Interviewer: This site on the DUF4878 domain-containing protein from Puniceicoccales mixes leucines and aromatic rings with charged side chains. How can a minibinder cover the greasy parts while satisfying the polar ones?

The target sequence: MLRIFVSCALLVLSACSTQKSAELEAFARAFTEANQATEVEPMLAIYALEGTTENTKNLLKNALLYELGLPIQSIEFEALTGSHEESIEYRHQGVDYIATLEPSLRMRVRYETEDRFESLFSIGKNSAGQWRIISSRPM

The starting binder: DDERYERFKERLLEVILEEFEEFLEFFEEYAKDFSKEEKREVAEKYLDKIHEFIVLEFRRHQMSKKEYEEFMEEFEELVEEFLEEVLE

Backbone model:
Amino acid sequence: MLRIFVSCALLVLSACSTQKSAELEAFARAFTEANQATEVEPMLAIYALEGTTENTKNLLKNALLYELGLPIQSIEFEALTGSHEESIEYRHQGVDYIATLEPSLRMRVRYETEDRFESLFSIGKNSAGQWRIISSRPM
Amino acid sequence: DDERYERFKERLLEVILEEFEEFLEFFEEYAKDFSKEEKREVAEKYLDKIHEFIVLEFRRHQMSKKEYEEFMEEFEELVEEFLEEVLE
């Protein structure tokens, strides 16, 4: 009785850990595939943009054009450190911007470029349970 | 980490300089008859967008406030050069 109960608990814990790992692996593949697209929209769709402005979307599209197609060396997921930078909050020209989602993890993308460029993003889950790169929206 | 910031800065400056070159080419063709006041007004609105882009990028890549302040000092030098070209 106790062994069966413990085994069921281990299976549940193992299944939960495996599901999260699989979700993040799938997200890394989605990022990689979006990075290889010929246009920015697949990558833009990986961002959490609910409540953001059209201006922010346009600025992000421009930023993504300069990063699209860079050869990816690795994608790693890291625990939050609690640093201020992880919150994706700022003020610009009197407007307060807040994160589009609550940060859950960091995603580090290392590129296989001569300068060894790397990006560090905050990521979180939206209300549908999908992983997204966090952006900013006006408060 | 200083290496990540230096690589980020180098790429961001390349982007900004490329944007400035494109703007100046457009400006020479389509704003030739603008007064200096009109040229400055358009250029300053453009620079406001570039500044907002910089802020977005610093937040998106999790760069620190100290790194942002250091970058903005270098950026201001570029802006001075850019405005001289716009207003010539």

Designer: Its first two helices and the loop after them lie against the site, and each candidate is compared with the reference, the best binder so far. Every structure and every verdict on binding here is computed, not measured.

Interviewer: What happens with the binder replacements glutamate 52 to lysine and glutamate 57 to aspartate, in helix 2?

Designer: Predicted affinity decreases sharply, and no reliable pose emerges. Glu52 hydrogen-bonds to target Asn55 and rests against Leu59 and His92, where reversing the charge may be disruptive. Asp57 keeps the acid that sits near target Glu67.

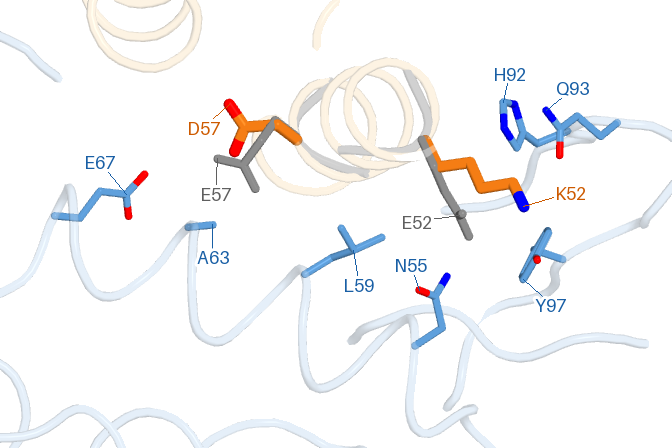
Glutamate 52 to lysine and glutamate 57 to aspartate, overlaid on the earlier pose near target Asn55, Glu67 and His92, with old side chains gray, new ones orange and target residues blue. Only one of the repeated predictions is pictured each time, with dashes for its possible hydrogen bonds; the text goes by what most predictions agree on, which may be fewer bonds.

Interviewer: And arginine 4 to asparagine with arginine 11 to isoleucine, in helix 1?

Designer: This candidate is far less likely to bind, by the model, and has no convincing placement. Arg4 lies against target Glu118 and Leu120, while Arg11 forms a salt bridge with Asp115. Both replacements remove reach and charge.

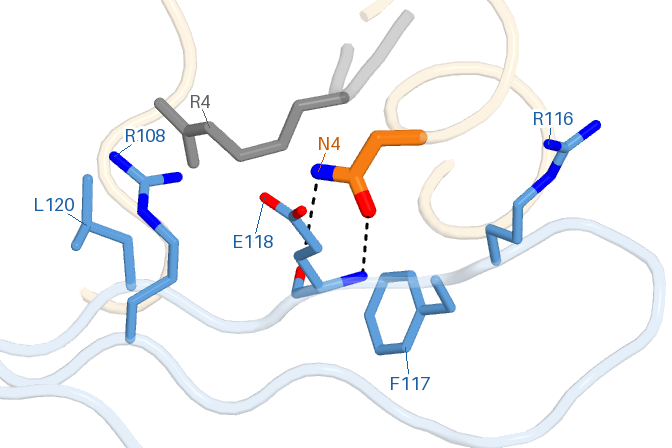
Arginine 4 to asparagine, near target Arg108, Glu118 and Leu120.

Interviewer: What about valine 15 to isoleucine in helix 1, with arginine 60 to tyrosine in helix 2?

Designer: There is a large decrease in predicted affinity. Either residue at 15 touches target Tyr66. Tyr60 hydrogen-bonds to target Ser135 but gives up arginine's bond to Tyr47 and salt bridge with Glu67, probably a poor exchange.

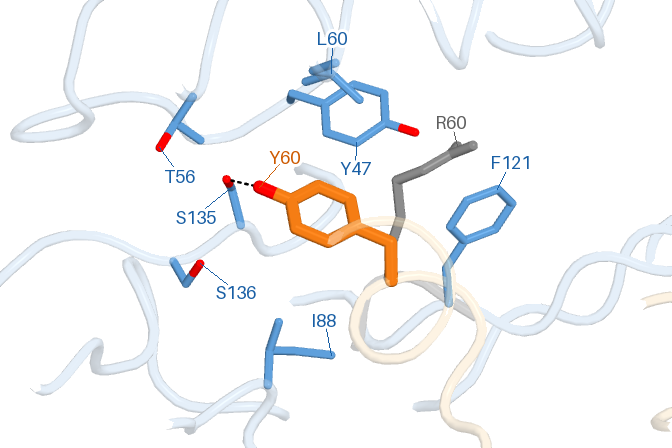
Arginine 60 to tyrosine, among target Tyr47, Ile88 and Ser135.

Interviewer: Suppose we take arginine 59 to glutamine and arginine 60 to glutamine?

Designer: Predicted affinity decreases steeply. Gln59 still meets target Tyr90, but Gln60 only grazes Tyr47 and Phe121 and loses the salt bridge. Position 60 seems to need length and positive charge.

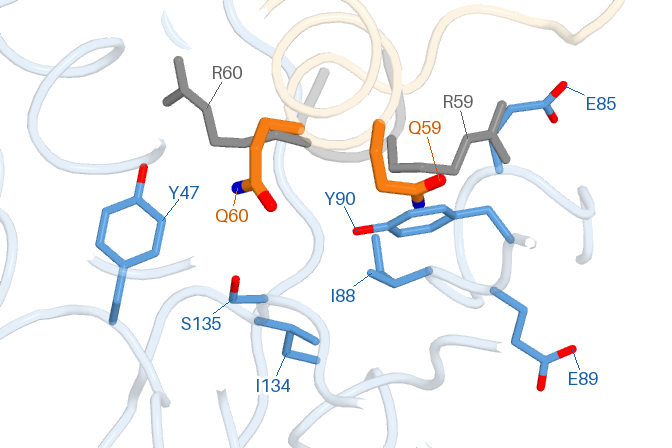
Arginine 59 to glutamine and arginine 60 to glutamine, near target Tyr47 and Tyr90.

Interviewer: How about glutamate 52 to aspartate with glutamate 57 to glutamine?

Designer: The candidate is more likely to bind, by the model, and becomes the reference. The shorter Asp52 stays against target Leu59 and hydrogen-bonds to His92 instead of Asn55. Neutral Gln57 turns a likely repulsion with target Glu67 into a hydrogen bond. Either could account for the gain.

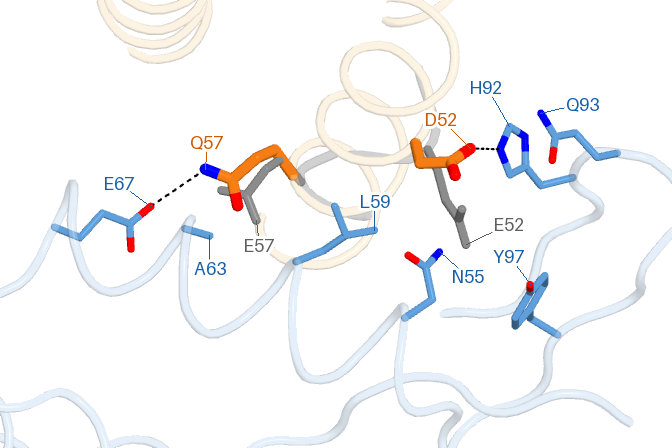
Glutamate 52 to aspartate and glutamate 57 to glutamine, near target Leu59, Glu67 and His92.

Interviewer: Arginine 11 to lysine, with histidine 51 to tyrosine in helix 2?

Designer: Predicted affinity decreases. Lys11 still touches target Phe117 but, despite its charge, loses the salt bridge to Asp115. Tyr51 drops histidine's contact with target His92.

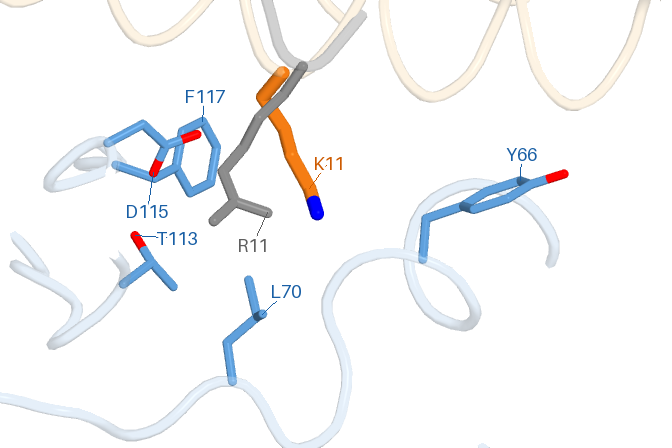
Arginine 11 to lysine, near target Asp115 and Phe117.

Interviewer: What of valine 15 to isoleucine with tyrosine 46 to leucine, in helix 2?

Designer: Predicted affinity increases, and both replacements join the reference. Ile15 covers target Tyr66 as valine did, with one more carbon, while neither residue at 46 makes lasting contact. The contacts leave the gain unexplained.

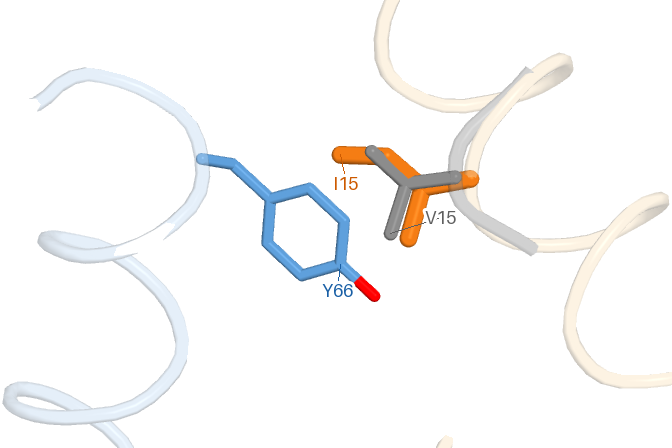
Valine 15 to isoleucine, beside target Tyr66.

Interviewer: And arginine 11 to lysine with lysine 45 to alanine, in helix 2?

Designer: By the model, this one is much less likely to bind. The bridge to target Asp115 disappears again, and binder Phe53 leaves target Leu59. Position 45 stays off the interface, so any effect there is presumably indirect.

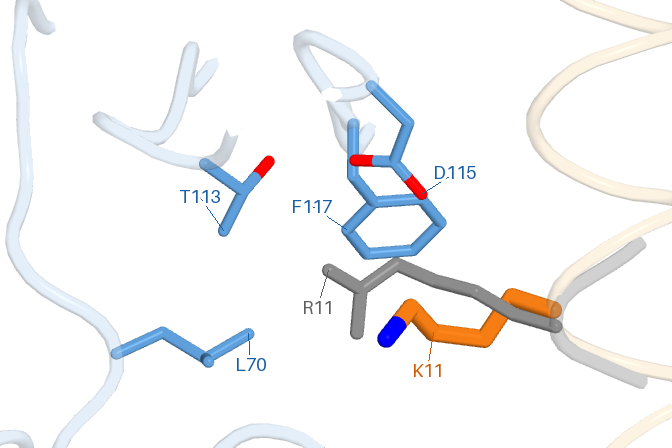
Arginine 11 to lysine, with target Thr113, Asp115 and Phe117.

Interviewer: What follows from histidine 51 to tyrosine and aspartate 52 to valine?

Designer: Predicted affinity decreases greatly. Both new residues touch target His92, but valine cannot make aspartate's hydrogen bond to it. Binder Phe53 also loses target Tyr66, and Arg59 trades Tyr90 for His84, suggesting that helix 2 sits differently.

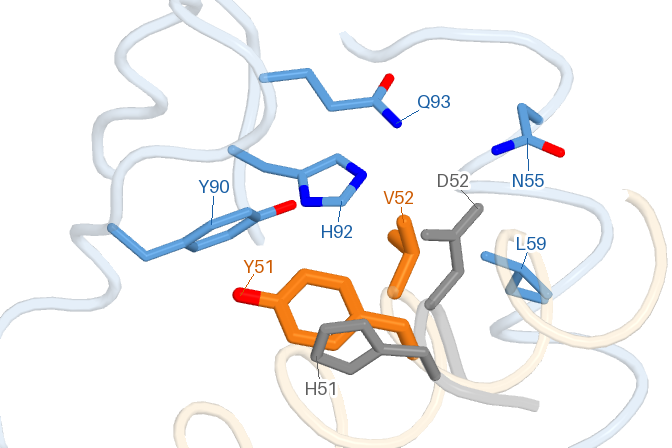
Histidine 51 to tyrosine and aspartate 52 to valine, near target Leu59 and His92.

Interviewer: Take arginine 11 to lysine with valine 79 to alanine, in helix 3.

Designer: The model makes it far less likely to bind. Lys11 again lacks the bridge to target Asp115. Position 79 has no stable target contact, though a smaller side chain might loosen the binder's own fold.

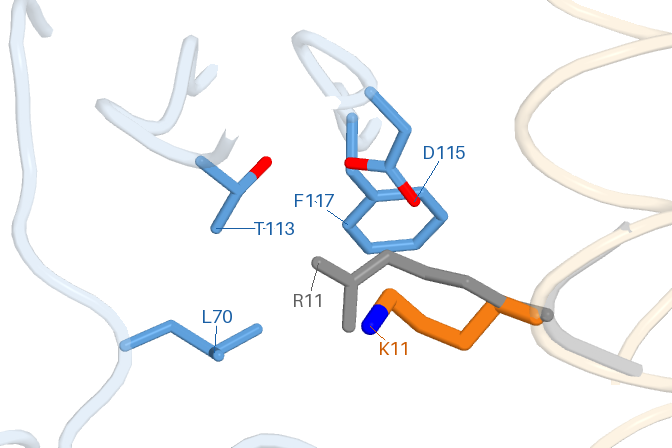
Arginine 11 to lysine, near target Leu70, Asp115 and Phe117.

Interviewer: How does phenylalanine 8 to leucine, in helix 1, fare with glutamine 62 to histidine, in the loop?

Designer: Predicted affinity is essentially unchanged, so the reference stands. Leu8 settles against target Phe117, which phenylalanine only brushed. His62 keeps the hydrogen bond to target Ser122 and swaps a backbone bond from Phe121 to Ser122. Binder Glu19 loses its bond to target Tyr66, so gains and losses may cancel.

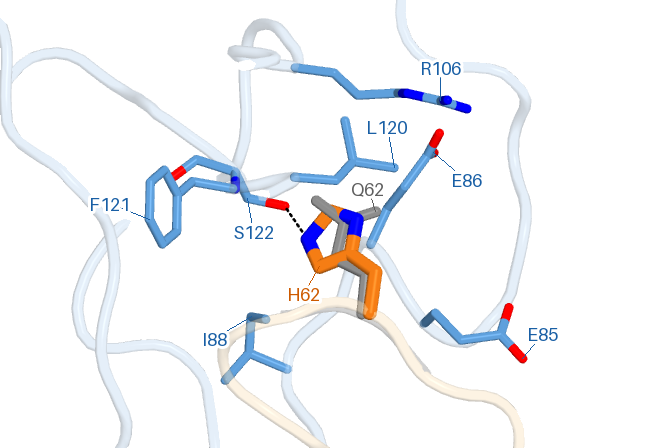
Glutamine 62 to histidine, among target Glu85, Phe121 and Ser122.

Interviewer: Arginine 4 to glutamine, with valine 55 to histidine in helix 2?

Designer: Predicted affinity decreases markedly. Gln4 keeps target Glu118 but loses Leu120. His55 touches target Tyr90 and His92 as valine did, yet binder Arg60 no longer lies against Tyr47 and Phe121, perhaps displaced by the extra bulk.

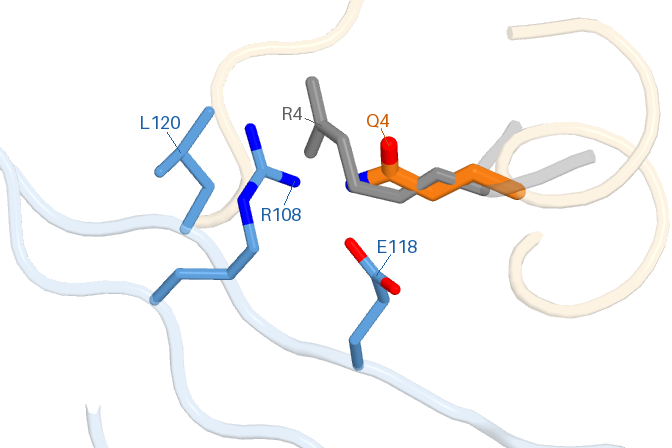
Arginine 4 to glutamine, near target Glu118 and Leu120.

Interviewer: What about arginine 11 to tyrosine and aspartate 52 to tyrosine?

Designer: This pair is much less likely to bind, by the model. Tyr11 hydrogen-bonds to target Glu67 and Tyr52 to Thr56, but the Asp115 bridge and His92 bond are gone. Binder Phe53 also leaves target Asn62 and Tyr66. The new bonds apparently fail to compensate.

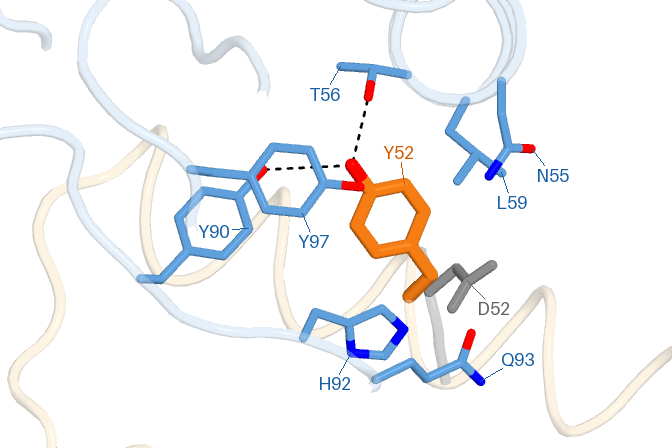
Aspartate 52 to tyrosine, near target Thr56, Leu59 and His92.

Interviewer: And arginine 4 to tryptophan with glutamine 62 to tyrosine?

Designer: The decrease in predicted affinity is large. Trp4 keeps target Leu120 but loses Glu118. Tyr62 touches target Glu86 and Ser122 without glutamine's hydrogen bonds, perhaps because its hydroxyl lies too far out.

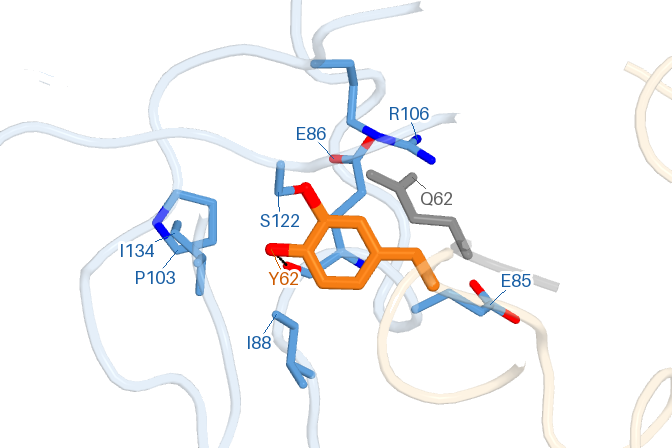
Glutamine 62 to tyrosine, near target Glu86 and Ser122.

Interviewer: Consider arginine 11 to lysine with glutamate 19 to aspartate, in helix 1.

Designer: Predicted affinity decreases heavily. Lys11 misses target Asp115, and the shorter Asp19 scarcely reaches Tyr66, losing glutamate's hydrogen bond. Both replacements preserve charge, which suggests that geometry matters too.

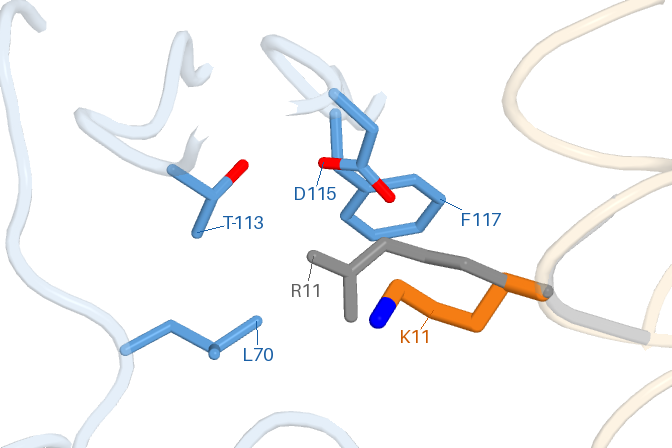
Arginine 11 to lysine, beside target Asp115 and Phe117.

Interviewer: What about lysine 49 to glutamine and valine 55 to phenylalanine, in helix 2?

Designer: The candidate is less likely to bind, by the model. Position 49 only skims the target either way. Phe55 retains target Tyr90 and His92, but binder Gln62 loses its bond to the target Phe121 backbone, possibly another knock-on effect of bulk.

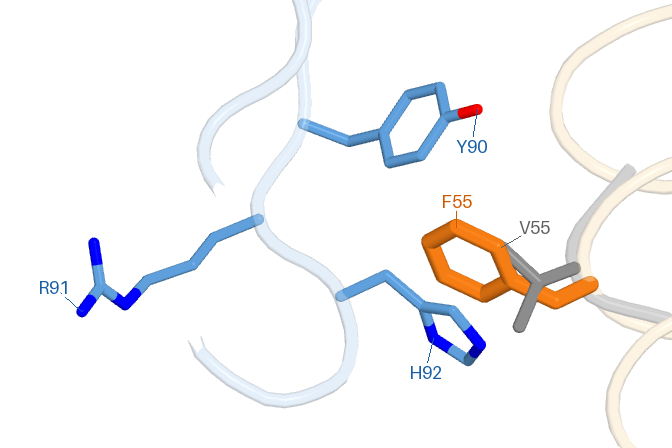
Valine 55 to phenylalanine, against target Tyr90 and His92.

Interviewer: Which design comes out best overall?

Designer: The one carrying valine 15 to isoleucine, tyrosine 46 to leucine, glutamate 52 to aspartate and glutamate 57 to glutamine. It is more likely to bind than the start, by the model, with a confidently predicted interface.

Its sequence: DDERYERFKERLLEIILEEFEEFLEFFEEYAKDFSKEEKREVAEKLLDKIHDFIVLQFRRHQMSKKEYEEFMEEFEELVEEFLEEVLE

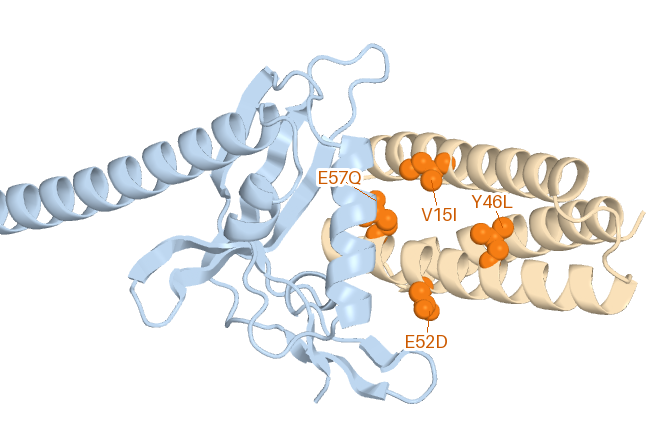
The final complex, with the target pale blue, the binder pale orange and side chains that differ from the start as orange spheres.

Interviewer: So what does this target want from a binder?

Designer: The predictions favor arginine at binder positions 11 and 60, pairing with target Asp115 and Glu67, and at 4, against Glu118 and Leu120. They favor hydrogen bonds from Asp52 to target His92, Glu19 to Tyr66, His61 to Glu67 and Ser119, and glutamine or perhaps histidine at 62 to Ser122. Neutral glutamine appears to suit 57, although its bond to Glu67 does not persist in the final model.

Nonpolar cover comes from binder Ile15 on target Tyr66, Phe53 across Leu59, Ala63 and Tyr66, and compact Val55 on Tyr90 and His92. Because replacements came in pairs, individual credit is uncertain, but the predictions argue against lysine at 11, rings at 55, losing the acid at 52, and trading well-placed salt bridges or hydrogen bonds for aromatic bulk.